The target is a protein annotated as "polyketide cyclase / dehydrase and lipid transport", possibly just one domain of it: MKKISISFELPTVSMPHKIWPYFTDFSLRKLWETDLEEFTITGEMKSGVNGLFKLENMPAMKVVLSTVLINRELTERFDIPDIGALFFSHQIIEYSDNKYAIKAVIELEPTVELSNKVCYDFLKNISNDIIDKAFLLKELVEK

The starting binder is a nanobody, numbered sequentially along its chain: DVQLVESGGGLVQPGGSLRLSCAASESIIEKHAMAWYRQGPGEQRELVAVITVYGLKIYADSVKGRFTISRDNAKNMVYLLMSNLRPEDTAVYYCNRLEGGPWGQGTQVTVSS

This is the structural model for those sequences.
Amino acid sequence: MKKISISFELPTVSMPHKIWPYFTDFSLRKLWETDLEEFTITGEMKSGVNGLFKLENMPAMKVVLSTVLINRELTERFDIPDIGALFFSHQIIEYSDNKYAIKAVIELEPTVELSNKVCYDFLKNISNDIIDKAFLLKELVEK
Amino acid sequence: DVQLVESGGGLVQPGGSLRLSCAASESIIEKHAMAWYRQGPGEQRELVAVITVYGLKIYADSVKGRFTISRDNAKNMVYLLMSNLRPEDTAVYYCNRLEGGPWGQGTQVTVSS
Repeated sequence: MKKISISFELPTVSMPHKIWPYFTDFSLRKLWETDLEEFTITGEMKSGVNGLFKLENMPAMKVVLSTVLINRELTERFDIPDIGALFFSHQIIEYSDNKYAIKAVIELEPTVELSNKVCYDFLKNISNDIIDKAFLLKELVEK
Repeated sequence: DVQLVESGGGLVQPGGSLRLSCAASESIIEKHAMAWYRQGPGEQRELVAVITVYGLKIYADSVKGRFTISRDNAKNMVYLLMSNLRPEDTAVYYCNRLEGGPWGQGTQVTVSS
């Protein structure tokens, strides 16, 4: 099955070490992911750790932090029954001239046969919310 | 065997609304992505909407903004709220698990002035 992804970048003047806690610290993450009710992990913050993720009006979901690279990337994997693996990657990018960006990558790895158009529509519906949250994050880290 | 029973179809004028229901004989809806399909006269069955276990929704372009899929796991029900109906929406509507089968009888929706 093909993987399908959507990504976008928001330039920022904020430093990676200032941004990073907003991905990993629950109290800071709630400031930009405002519908977040629970984000807990069952061990040390490192690649492969399991956790629980809950948004308003949704069931609690198992999450795996598939990539944890301090000050660079936090990638969250959700296994969606009958659809596939859904990845939300929160990245801090350094340009060659010492400028930074907040990058979001949303990736679907289907476990059933779905048309590319259906997969893209799925990612598109999710991405609107993620884009709105990313703009709020940019404002918070640049204040 | 799990049976899925569609209901709520009928004759409606263009611009009208209908709410379709899908009842399952067992508690399987909460465990699966559920979908509505439709089949118009002489056409192949097409996917209309999907709702995942976690409530994320996918719509065909032809119905986006007019149809809403929902689920009630406690009642073991899936719904399709259809608004601003057009003659092109005329079809037999079927509920199933995504990638599922066999099919039920469906419920007829006819949009005619």

All structures and changes in binding described here are computed predictions, not measurements.

The first variant makes the change I58F in the binder's CDR2, where Ile58 rests against Val118 and Phe122 of a target helix. It is predicted to strengthen binding and becomes the reference. Phe58 keeps both neighbours and also reaches target Ile83, though binder Lys57 loses a backbone hydrogen bond to target Asn125. The larger ring probably fills this hydrophobic patch better.

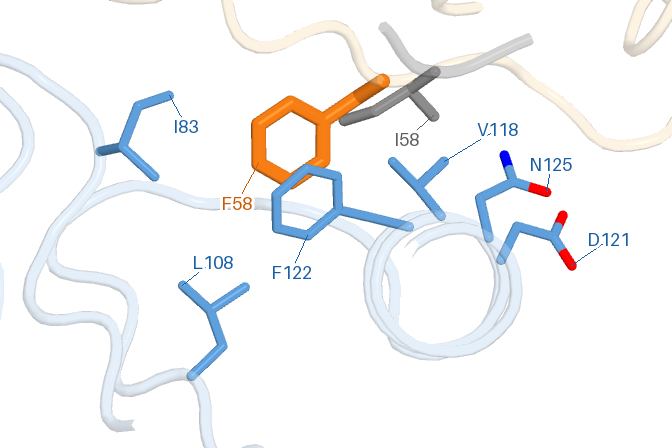
I58F, with the old side chain in gray, the new one in orange, and target residues including Ile83, Val118 and Phe122 in blue. Each close-up shows one of several predicted models, with close polar atoms joined by dashes; only those that persist from model to model count as bonds in the text.

F58E puts glutamate in place of that ring, which touches target Ile83, Val118 and Phe122. Predicted binding weakens sharply, and the reference stands. No reliable bound arrangement emerges, plausibly because a carboxylate is costly to bury among nonpolar side chains.

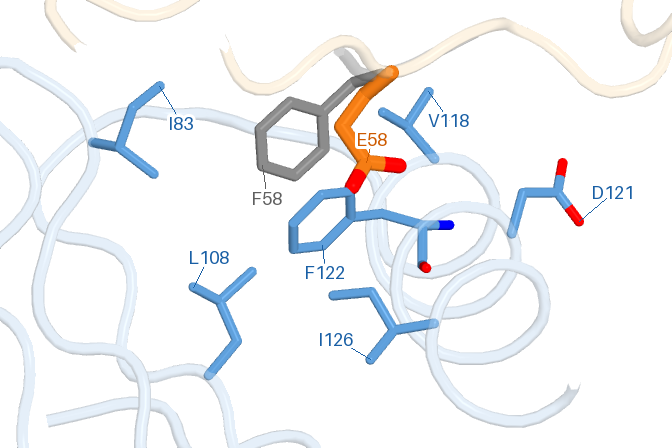
F58E laid onto the earlier design's pose, near target Ile83, Val118 and Phe122.

Also in CDR2, V53G removes a side chain that lies against target Pro81. Binding is predicted to stay about the same, so valine is retained. The binder shifts: Gly53 forms a backbone hydrogen bond to target Asp82, while binder Ala33 loses its own, and binder Leu47 meets target Asp121 and Phe122. These gains and losses may cancel.

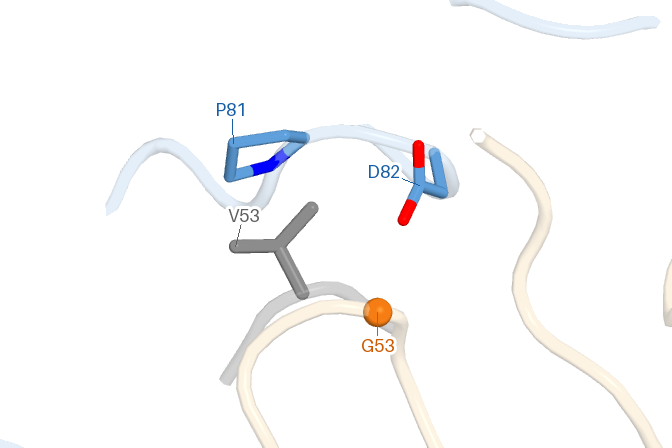
V53G beside target Pro81 and Asp82.

Next door, binder Thr52 nestles against target Ile80 and Ile83. The change T52R is predicted to weaken binding greatly and is dropped. The complex cannot be modelled with confidence; arginine is probably too long and too polar for a space beside two isoleucines.

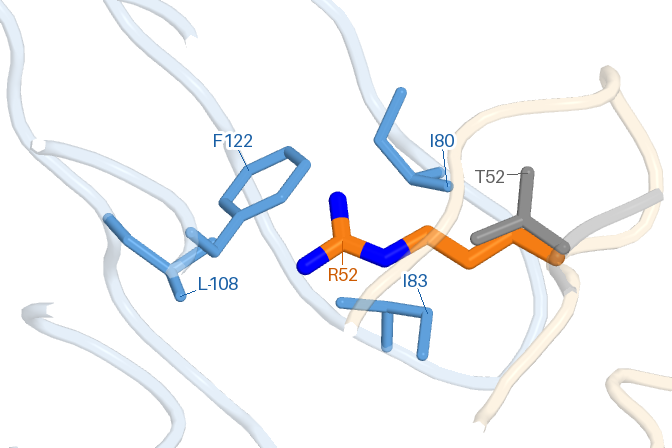
T52R laid onto the earlier design's pose, near target Ile80 and Ile83.

In CDR3, L98I reshapes a side chain that contacts target Leu114. The prediction is stronger binding, making this the new reference. Ile98 touches target Asp82, Ile83 and Val112, while binder Phe58 gains target Leu108 and Leu114. Branching closer to the backbone may let these nonpolar surfaces fit together more snugly.

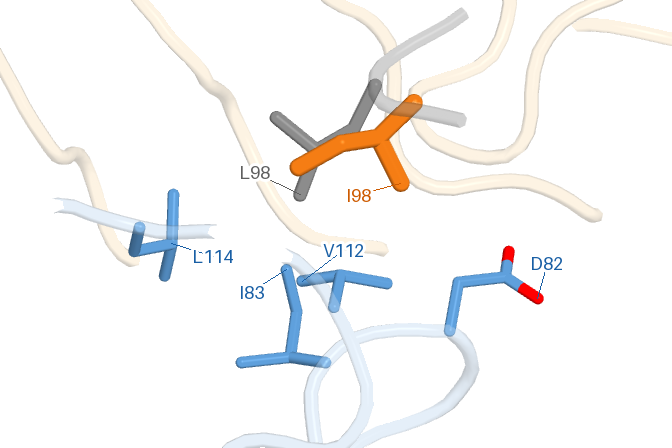
L98I with target Asp82, Ile83, Val112 and Leu114.

L56E introduces a charge where CDR2's Leu56 leans on target Phe122. A large loss of binding is predicted, and leucine stays. Glu56 still touches Phe122, so the likely problem is chemistry: an aromatic ring offers a carboxylate little in return for the water it gives up.

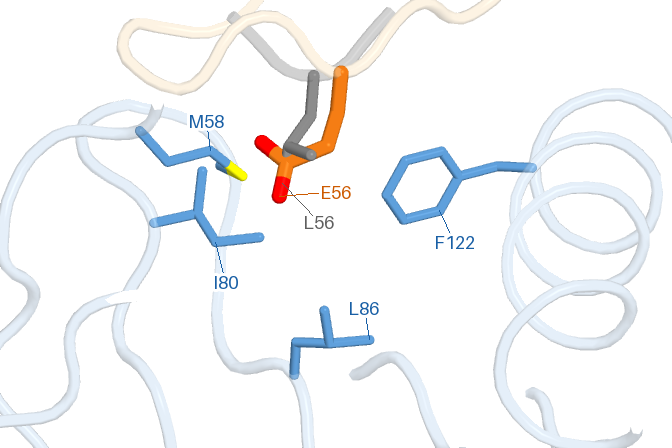
L56E among target Met58, Ile80, Leu86 and Phe122.

G55L adds a side chain at a CDR2 position that has no consistent contact with the target. This is predicted to strengthen binding, and the reference now includes it. Leu55 takes over target Pro59 from binder Tyr54, and binder Leu56 gains target Met58 and Ile80. The benefit probably comes from covering more nonpolar surface around this target loop.

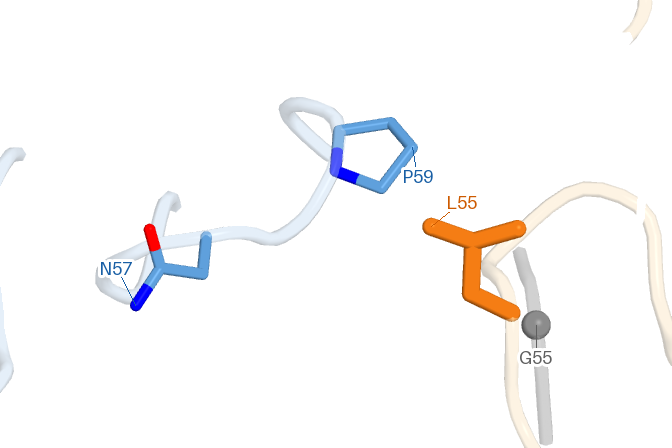
G55L next to target Asn57 and Pro59.

The next variant combines T52S and E99N. Binder Thr52 contacts target Ile80 and Ile83, while Glu99 in CDR3 sits near target Asp82, another negative charge. Together the changes strengthen predicted binding, and both enter the reference. Ser52 only grazes the isoleucines, and Asn99 just brushes target Val112. Relief of charge repulsion is a plausible reason, but neither change is tested alone.

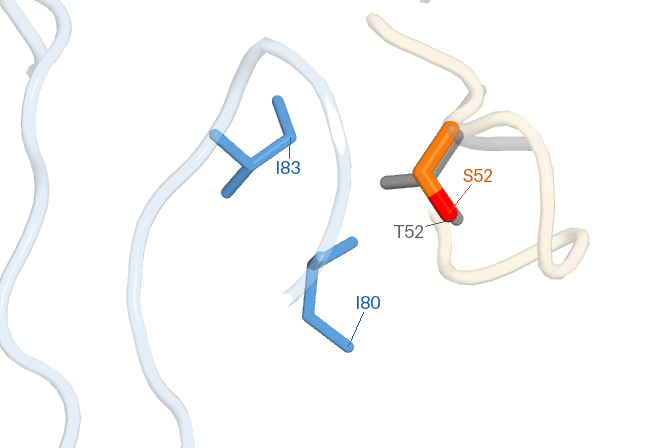
T52S beside target Ile80 and Ile83.

F58I and I98L restore two starting residues. In the reference, Phe58 touches target Ile83, Leu114, Val118 and Phe122, and Ile98 touches target Val112. The pair is predicted to weaken binding substantially and is not kept. Ile58 reaches only Val118 and Phe122, while Leu98 still meets Val112. Poorer filling around binder position 58 may contribute, although the two effects cannot be separated here.

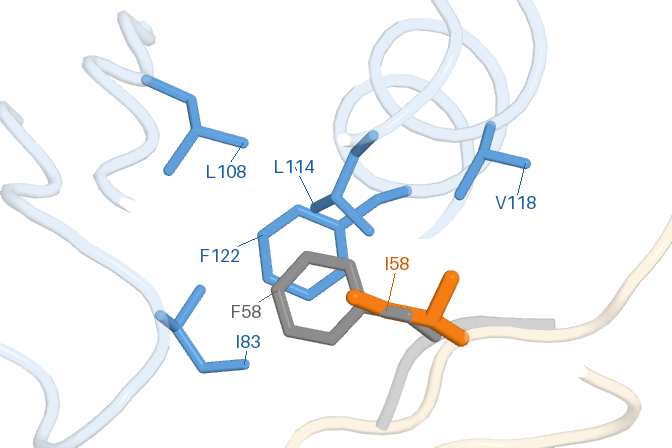
F58I with target Ile83, Leu108, Leu114, Val118 and Phe122.

Another pairing is S52T with L56F. Binder Ser52 lies just within reach of target Ile80 and Ile83, and Leu56 contacts target Ile80 and Phe122. Predicted binding hardly moves, and the reference is unchanged. Thr52 sits more firmly against both isoleucines, and Phe56 adds target Met61 and Leu86. The extra contact brings no clear benefit, though one change could be masking the other.

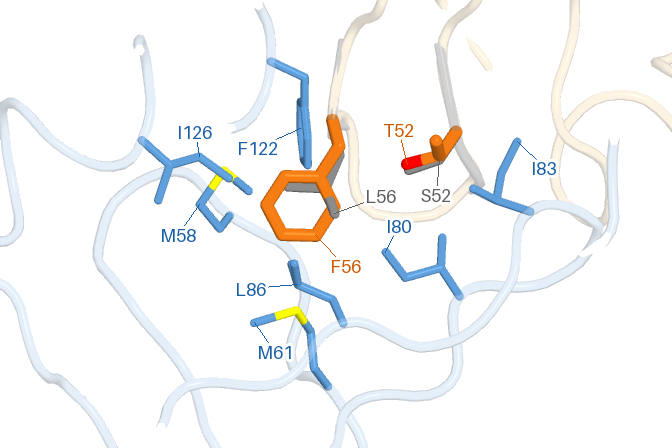
L56F and S52T, with target residues including Met61, Ile80, Ile83, Leu86 and Phe122.

F58Y adds a hydroxyl to the binder ring that sits among target Ile83, Leu114, Val118 and Phe122. The variant is predicted to weaken binding greatly, so phenylalanine remains. Tyr58 keeps Val118 and Phe122 but trades Ile83 and Leu114 for target Asp121, and binder Leu55 loses target Met58 and Pro59. The hydroxyl seems to fit poorly in the nonpolar patch, displacing the ring and disturbing the loop.

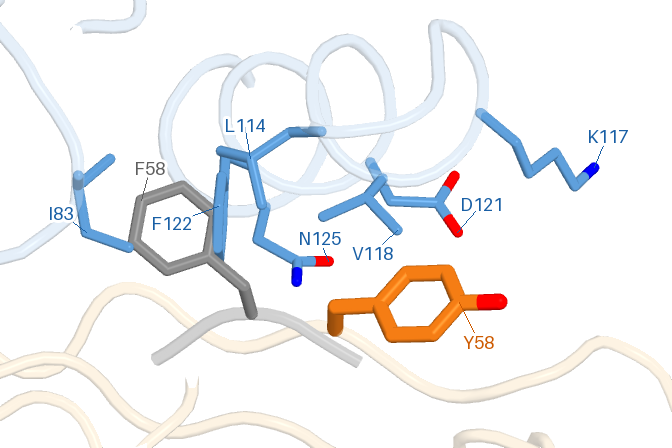
F58Y with target residues including Ile83, Leu114, Val118, Asp121 and Phe122.

Back in CDR3, I98D replaces the isoleucine touching target Val112 with aspartate. Much weaker binding is predicted, and the change is discarded. Asp98 makes only glancing contact with target Asp82, Ile83 and Val112. It probably both gives up hydrophobic packing and repels Asp82.

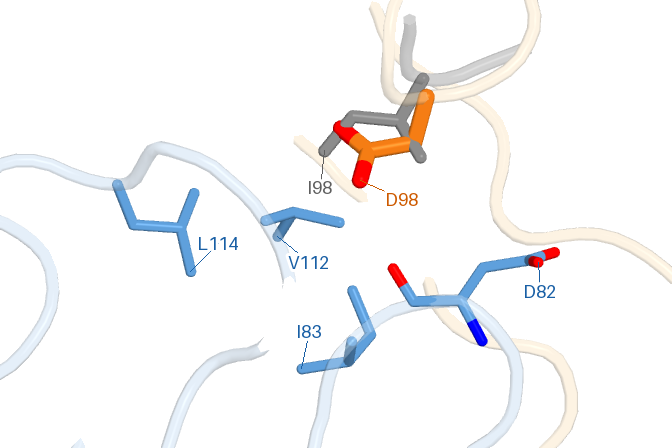
I98D near target Asp82, Ile83, Val112 and Leu114.

I98V shortens the same isoleucine, still against target Val112, by one carbon. Binding is predicted to be essentially unaffected, and the reference keeps Ile98. Valine preserves the contact, suggesting that a nonpolar side chain branched at its first carbon matters more than the extra length.

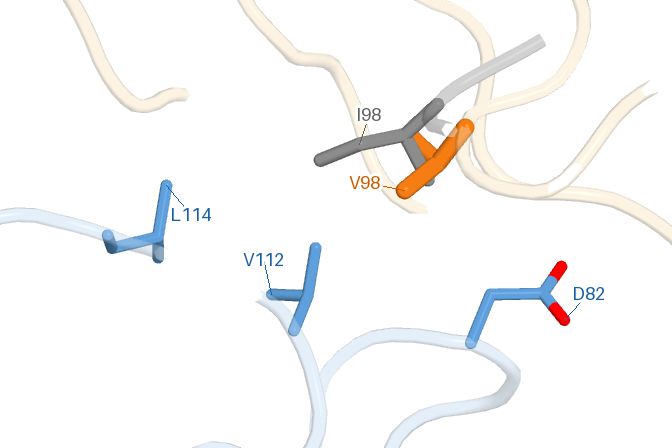
I98V with target Asp82, Val112 and Leu114.

Y59I alters a CDR2 tyrosine that only skims target Val118. No appreciable change in binding is predicted, so Tyr59 stays. Ile59 is similarly marginal, brushing target Asp121, and several contacts elsewhere are exchanged. This position appears to contribute little directly.

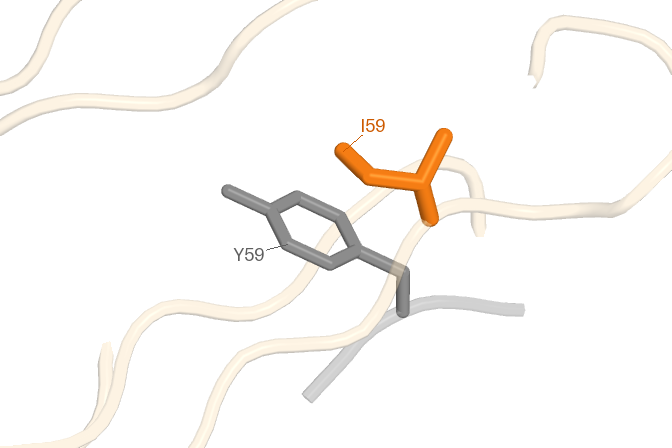
Y59I, with no target residue close enough to be drawn.

A33H and K57V are made together. Ala33 in CDR1 lies against target Asp82 and Ile83 and hydrogen-bonds to Asp82 through its backbone, while Lys57 in CDR2 has slight contact with target Phe122. The variant is predicted to weaken binding severely, and neither change is carried forward. It yields no trustworthy model of the complex. Histidine may crowd the close approach to Asp82, but a role for K57V cannot be excluded.

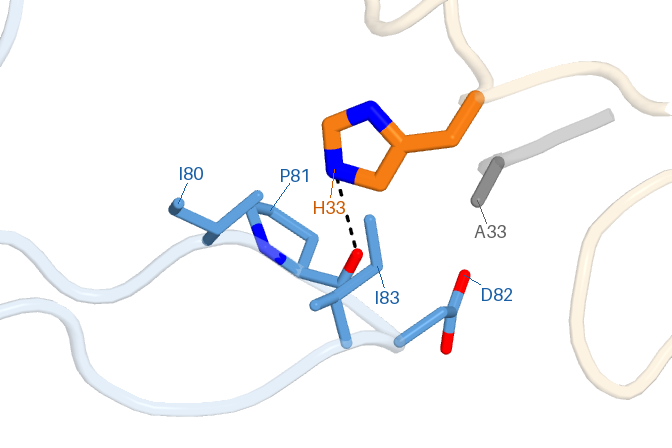
A33H near target Ile80, Pro81, Asp82 and Ile83.

The best design overall carries T52S, G55L, I58F, L98I and E99N. It is predicted to bind far more strongly than the starting nanobody, and its interface is modelled with confidence: DVQLVESGGGLVQPGGSLRLSCAASESIIEKHAMAWYRQGPGEQRELVAVISVYLLKFYADSVKGRFTISRDNAKNMVYLLMSNLRPEDTAVYYCNRINGGPWGQGTQVTVSS

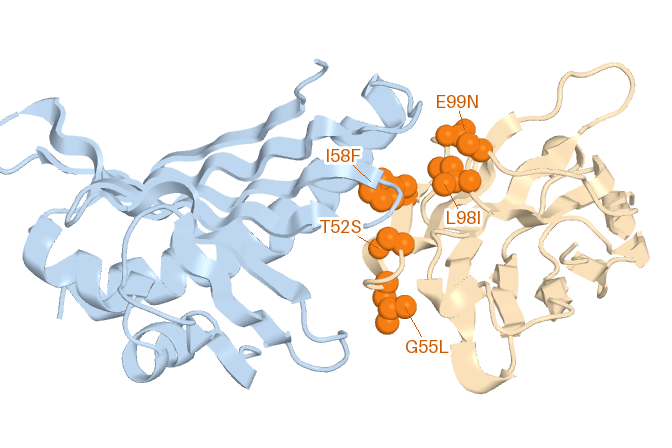
The whole final complex, with the target in pale blue, the binder in pale orange, and side chains that differ from the start as orange spheres.

The predictions favor a largely hydrophobic interface centred on CDR2. At binder position 58, phenylalanine is the best residue tried for the patch formed by target Ile83, Leu114, Val118 and Phe122. Position 56 suits a nonpolar side chain against target Ile80 and Phe122, and leucine at 55 covers target Met58 and Pro59. In CDR3, position 98 favors isoleucine or valine against target Val112. Binder Val53 and Tyr54 add packing around target Pro81, although Val53 appears dispensable.

Around this core, the predictions favor a small residue at binder position 52 and, less certainly, alanine at 33 and a neutral residue at 99, near target Asp82. Framework residues Asp61 and Lys64 form modelled salt bridges with target Lys117 and Asp121, respectively, but their value is untested. The changes to avoid, as predicted, are acidic side chains at binder positions 56, 58 and 98, arginine at 52, and even the single added hydroxyl of tyrosine at 58.